Q: The target is an HTH araC/xylS-type domain-containing protein from Pseudoalteromonas.

Target sequence: MLSLFKGVDSAAVLFIAKVDKVLNCLYSDASLSVSQLAKKVALSERQLHRKLTSVAAVTPNEYIRQYRLFQSLPMLRQGSSISQVSHEVGFNSPAYFSACFKKQFSMTPKQYVQSTSDTEG

Starting minibinder: MSKKEKEKQFEKFAKNQAKDFAGLFRAMPEEKKEKALEDLYKEFVSSSLTYAANQYDEEDLKKLEEALEKGESSPLLEEVEEGVEKMEEIIKQ

Here is the predicted structure of the unmutated complex.
């Protein structure tokens, strides 16, 4: 039981939880900036960049993009169109959303939807 | 929100995330599945911990931090572990 948590950095978990709490409220706004995120977590942009790089090996912009992509998964499974989902999770275009999705998950959003539809029927 | 309502929300989160991750696993190219299984497992544990931490107030977060630092069990960690077990069941189907 406790072996599942071996190597888990508690400070990293708590920091990511703080960032995620803010993103839960803001991720769908396509105009969300790194500056806004940093202010909401009471850090400078430089501090936010340093901590996310240290904890998650990503820049703040990369983290926001990854967060949005993970939020899209349940929406896609529930049958919303790719175009609708891309806008709801804060991307400016469905084409860019699909390209980022493929880079992140090694499959297109359409492929993902097909894989879940075959198993939920 | 009551304790029972938080537990139900976490169970719903864990079940839905397990479905999301199982769908990713099934859709991956076969040559990537063996390497990806460990990575998805780690991602599931990490995201489950952050979700649980977000559902609880500062007192509960302090208890979570202390349990993680001491390697002790806590109600939050037990909930995450149950979610991991459910994900493993779904992936193995």
């Amino acid at each position: 039981m406790l072996s599942l948590f071996k190597g888990v950095d508690s400070a990293a978990v708590l920091f990511i939880a703080k960032v995620d709490k803010v993103l839960n409220c803001l991720y769908s706004d396509a105009s969300l900036s790194v500056s806004q995120l940093a202010k909401k977590v009471a850090l400078s942009e430089r501090q936010l960049h340093r901590k996310l790089t240290s904890v998650a090996a990503v820049t703040p912009n990369e983290y926001i993009r990854q967060y949005r992509l993970f939020q899209s998964l349940p929406m896609l499974r529930q049958g919303s169109s790719i175009s609708q989902v891309s806008h709801e999770v804060g991307f400016n275009s469905p084409a860019y959303f699909s390209a980022c999705f493929k880079k992140q998950f090694s499959m297109t959003p359409k492929q993902y939807v097909q894989s879940t539809s075959d198993t939920e029927g | 929100m009551s304790k029972k309502e938080k537990e139900k929300q976490f169970e719903k989160f864990a079940k839905n995330q397990a479905k999301d991750f199982a769908g990713l696993f099934r859709a991956m190219p076969e040559e990537k599945k063996e390497k990806a299984l460990e990575d998805l497992y780690k991602e599931f544990v990490s995201s489950s911990l952050t979700y649980a931490a977000n559902q609880y107030d500062e007192e509960d977060l302090k208890k979570l931090e202390e349990a993680l630092e001491k390697g002790e069990s806590s109600p939050l960690l037990e909930e995450v572990e149950e979610g991991v077990e459910k994900m493993e069941e779904i992936i193995k189907q």

A: Every structure and binding outcome here is predicted rather than measured.

Q: What do the binder mutations K19D and N54E do?

A: The variant scores below the starting design, which remains the template. K19 in helix 1 grazes target R77, and N54 in helix 2 rests against target K21. Acids might seem to suit those basic partners, but no reliable pose emerges, leaving the loss unexplained.

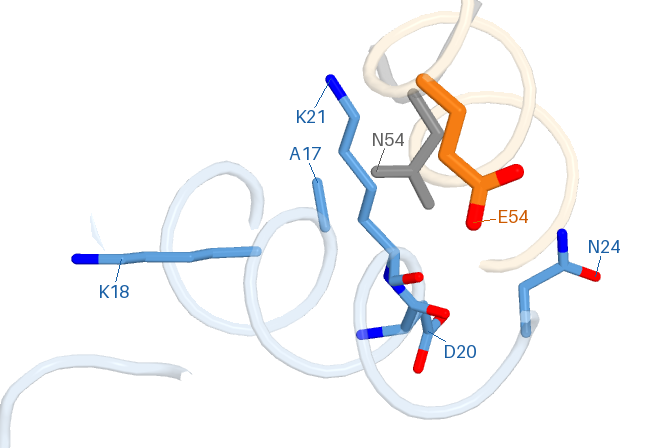
N54E overlaid on the template's pose, with the old side chain gray, the new one orange, and target residues including A17 and K21 blue. Here and below, any dashes link polar atoms that lie close in one sampled model; a bond that most other predictions lack is treated as absent in the text.

Q: How about E72L with V80T?

A: This pair is expected to hurt. Loop residue E72 has no stable target contact, while V80 in helix 4 meets target F5. Polar threonine may suit that ring less well, though the variant's placement is uncertain.

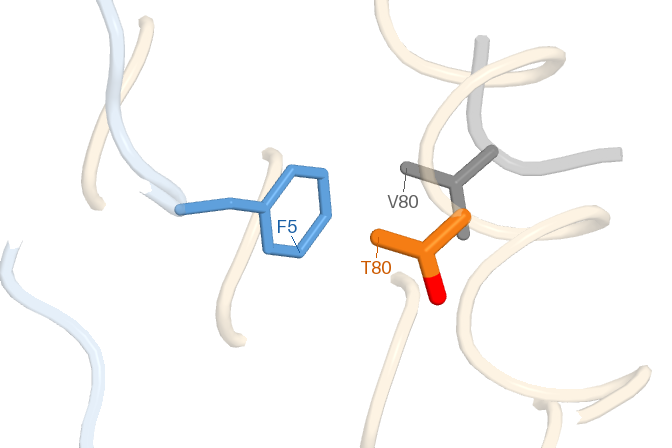
V80T beside target F5.

Q: And L61A with E72I?

A: It underperforms in silico. Alanine shortens helix 3's L61, which touches target L14, while isoleucine makes the loop greasier. Without a dependable pose, the cause is unclear.

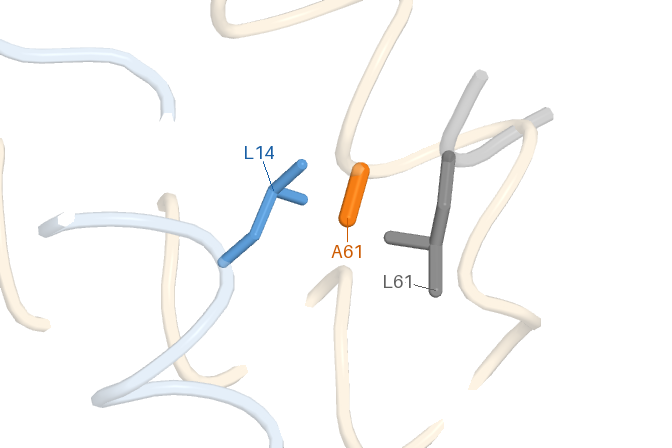
L61A near target L14, overlaid on the template's pose.

Q: What happens with R26E and E81D?

A: The variant is predicted to bind far more weakly. R26 in helix 1 hydrogen-bonds to target T119, and E81 in helix 4 lies against target M1 and L4. Charge reversal and shortening could disturb these contacts, but the new arrangement is unresolved.

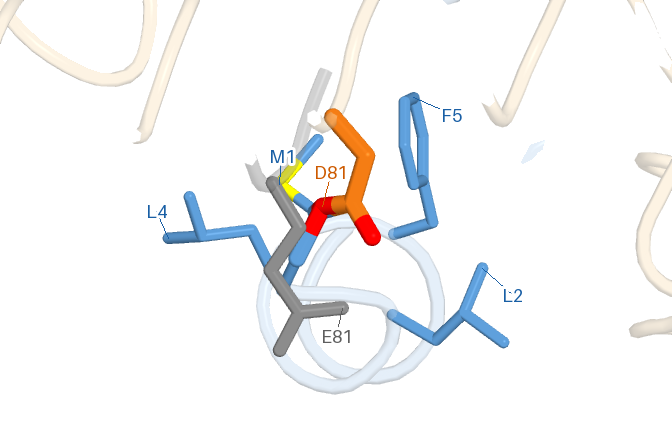
E81D with target M1, L2, L4 and F5.

Q: What about L24G and V84T?

A: They are computed to be strongly unfavorable. L24 in helix 1 nestles among target L73, F105, M107 and Y112, and V84 in helix 4 touches target L4. No convincing complex forms; glycine probably empties that hydrophobic pocket and loosens the helix, though threonine may contribute too.

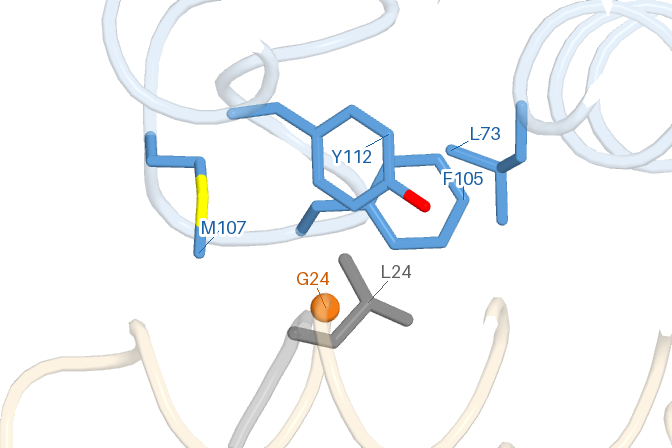
L24G among target L73, F105, M107 and Y112.

Q: How do E72A and L77E fare?

A: They score below the template. Beyond the loop change, a charge replaces L77, a helix 4 contact for target F5. Burying glutamate against a ring is plausibly costly, although no trustworthy pose confirms it.

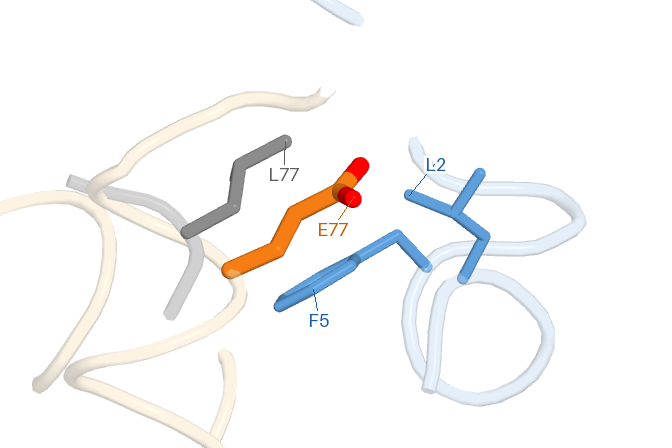
L77E near target L2 and F5, overlaid on the template's pose.

Q: And D20V with E81K?

A: These are expected to hurt badly. D20 in helix 1 forms a salt bridge with target R77 and hydrogen-bonds to target Y112. Valine's side chain can do neither, and lysine reverses the charge near target M1. The variant has no clear placement, and either mutation could be responsible.

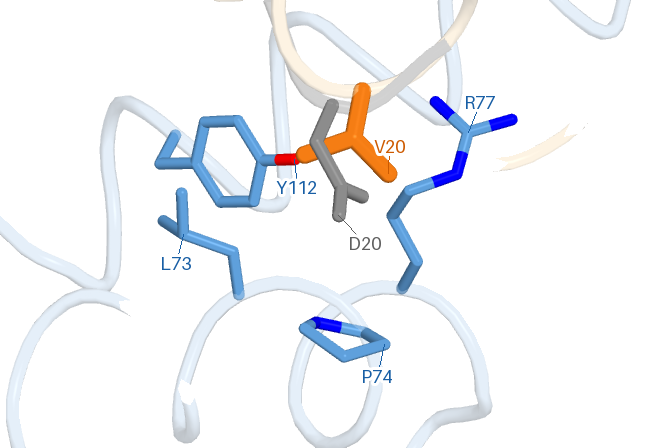
D20V with target L73, P74, R77 and Y112.

Q: What if L61A and V80T are combined?

A: Binding is predicted to be weaker. Both reduce hydrophobic surface, facing target L14 and F5 respectively, and the pose is uncertain. V80T has now accompanied two losses, which is suggestive but does not isolate it.

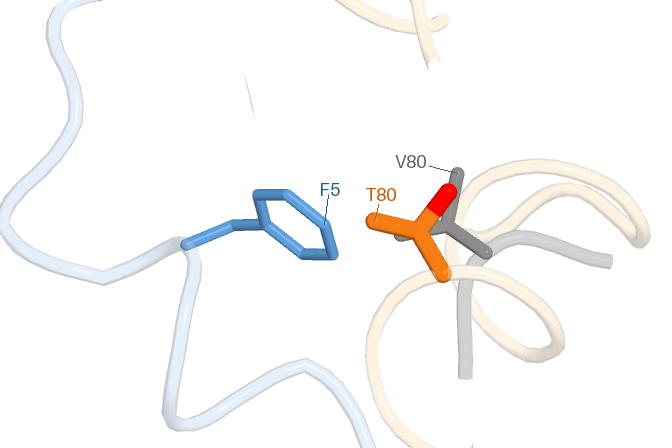
V80T next to target F5.

Q: What do K19Q and D20L give?

A: The variant underperforms by a wide margin in silico. Both helix 1 residues near target R77 lose their charge, and no firm pose results. As with D20V, losing the salt bridge is a reasonable suspicion.

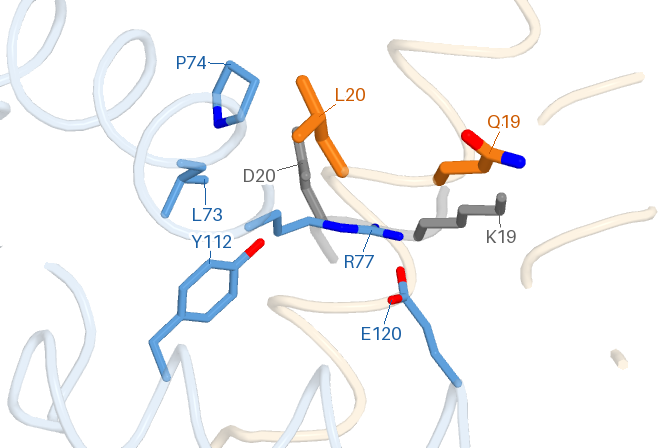
D20L and K19Q near target L73, P74, R77 and Y112.

Q: How about A53D and V80W?

A: Together they are computed to be highly unfavorable. A53 in helix 2 only brushes target A17. Aspartate may bring charge too near that nonpolar spot, or tryptophan may crowd target F5, but the new contacts cannot be established.

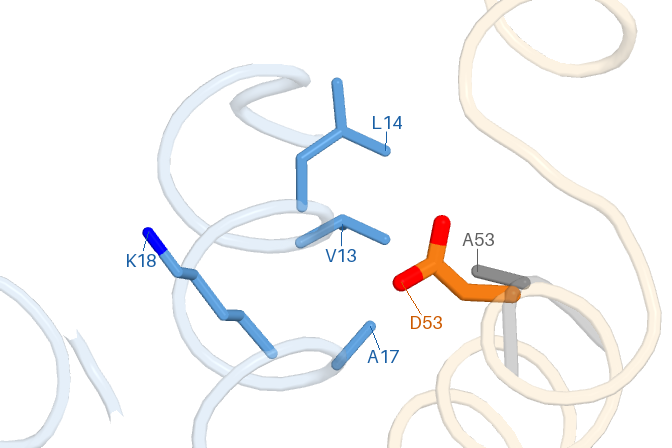
A53D near target V13, L14, A17 and K18, overlaid on the template's pose.

Q: And L24E with A53Y?

A: This variant scores far below the template. Its placement is unreliable, but glutamate, like glycine, presumably cannot replace leucine in the hydrophobic pocket. Tyrosine may also be too bulky beside target A17.

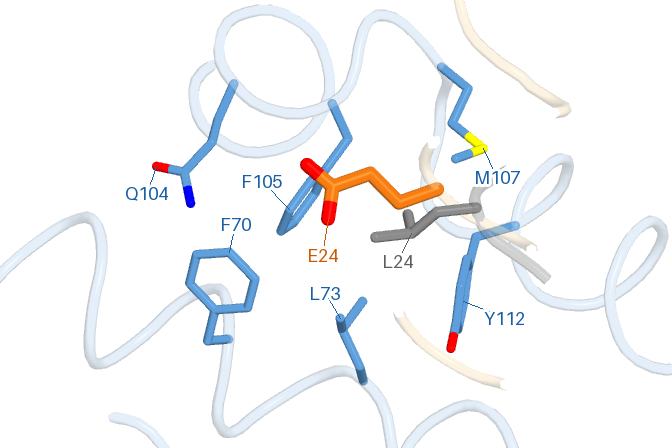
L24E among target F70, L73, F105, M107 and Y112.

Q: What comes of V45I and S46Q?

A: The pair outperforms in silico and becomes the template. In helix 2, isoleucine keeps valine's contact with target F5, while glutamine reaches target I16, where serine had no steady partner. Binder S73 also picks up target L2. The larger side chains may fill the interface better, though their effects cannot be separated.

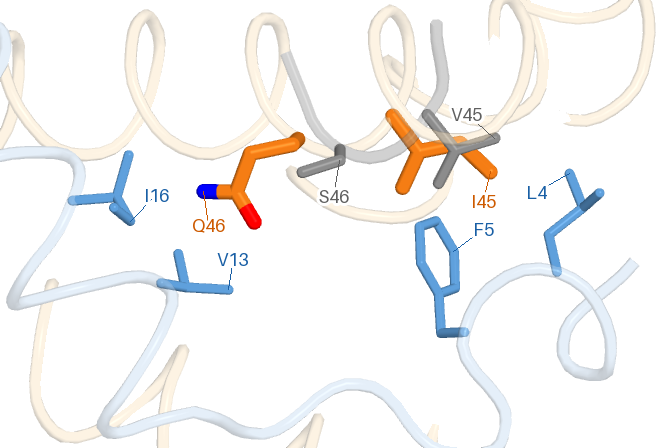
V45I and S46Q with target L4, F5, V13 and I16.

Q: What about S47R and E81A?

A: This variant is predicted to bind much more tightly, and both mutations carry forward. S47 in helix 2 has no lasting contact, whereas arginine lies against target F70, an aromatic partner that can suit its long, cationic side chain. Alanine keeps target M1 but gives up E81's contacts with target L4, F5 and the L2 backbone.

Elsewhere, binder R26 gains a hydrogen bond to target T119, and binder T50 and N54 gain target V13 and A17, respectively. Binder Q46, S73 and V84 lose their packing against target I16, L2 and L4. Neither mutation earns sole credit, but E81 appears dispensable here.

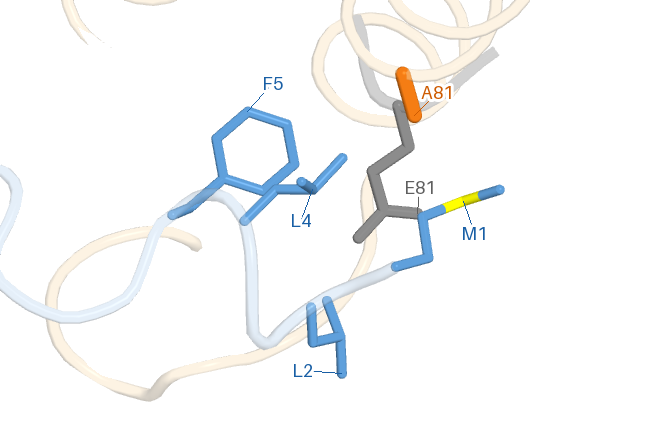
E81A with target M1, L2, L4 and F5.

Q: How do A52I and L61A do?

A: They are expected to help, and this becomes the template. The contacts do not readily explain why. Position 52 in helix 2 has no steady target partner before or after, and A61 lets go of target L14. Binder V84 regains target L4, while binder T50 loses a hydrogen bond to target D20 and binder N54 leaves target K21. The earlier L61A losses may therefore reflect the accompanying mutations or the older template.

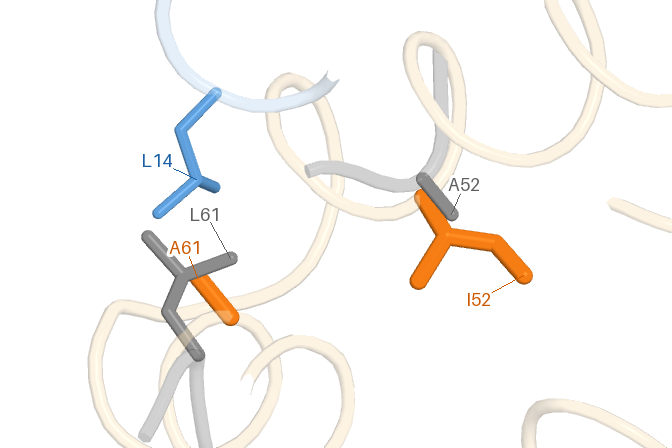
L61A and A52I, with target L14.

Q: And N16S with Q46L?

A: The variant scores about level with the template, so neither is kept. N16 in helix 1 only skims target R77, whereas serine hydrogen-bonds to it. Leucine turns Q46's glancing contact with target V13 and I16 into packing. Binder T50 and N54 recover target D20 and K21, but binder M28 and L49 lose target M107 and F5. Gains and losses may cancel.

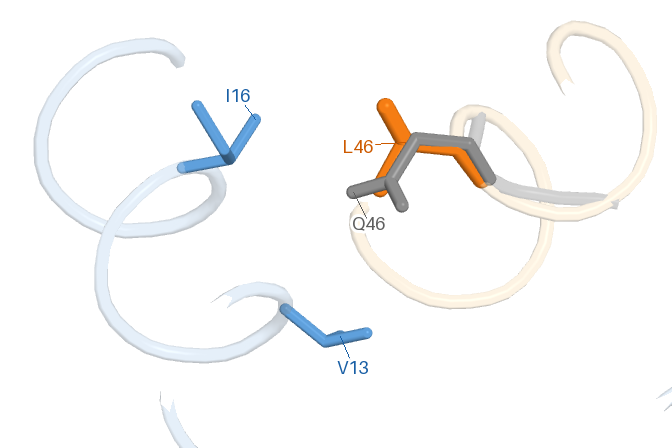
Q46L beside target V13 and I16.

Q: What do L49N and A53P do?

A: They are computed to be very unfavorable and are dropped. L49 in helix 2 sits against target F5 and V13, with A53 just reaching target L14 and A17. No credible pose remains; asparagine likely suits this greasy patch poorly, and proline may disrupt the helix.

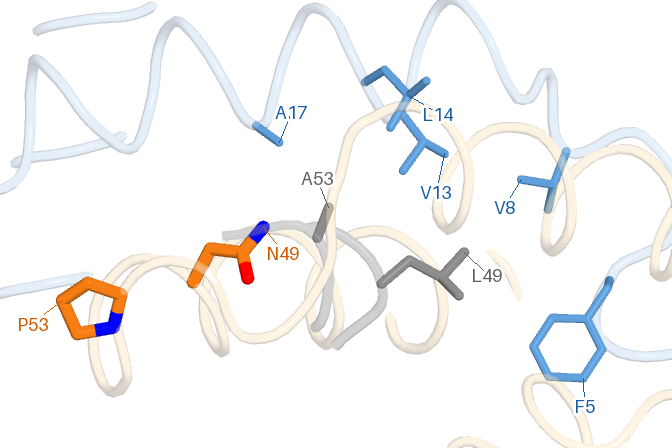
L49N and A53P near target F5, V13, L14 and A17, overlaid on the template's pose.

Q: Which design is best overall?

A: The one carrying V45I, S46Q, S47R, A52I, L61A and E81A. It scores far above the start, with a confidently predicted interface.

Its sequence: MSKKEKEKQFEKFAKNQAKDFAGLFRAMPEEKKEKALEDLYKEFIQRSLTYIANQYDEEDAKKLEEALEKGESSPLLEEVAEGVEKMEEIIKQ

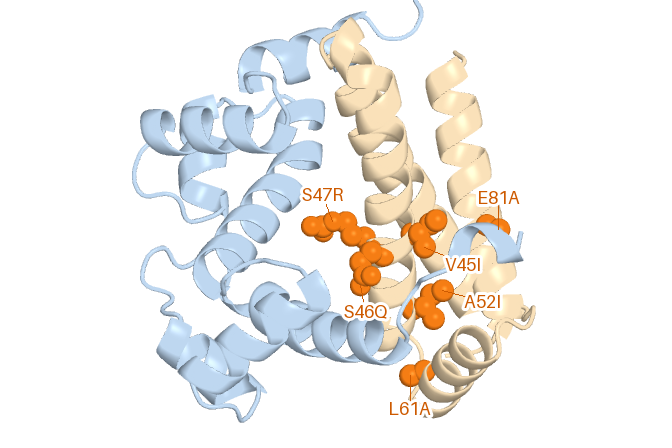
The final complex, with the target pale blue, the binder pale orange and side chains changed from the start as orange spheres.

Q: What does this target want from a binder?

A: The predictions favor covering two hydrophobic patches. At one, binder L24 fills the pocket of target L73, F105, M107 and Y112, while binder F21 and the long R47 meet target F70. Alongside, the binder's acidic D20 pairs with target R77.

At the other, nonpolar binder I45, L49, L68, L77 and V80 surround target F5, and binder T50 covers target V13, I16 and A17. Alanine is tolerated at binder positions 61 and 81.

The predictions disfavor variants that strip L24 of its hydrophobic side chain, make binder D20 nonpolar, put polar or oversized residues around target F5, or place charge, bulk or proline at binder position 53. Because the mutations come in pairs, each of these preferences remains an inference.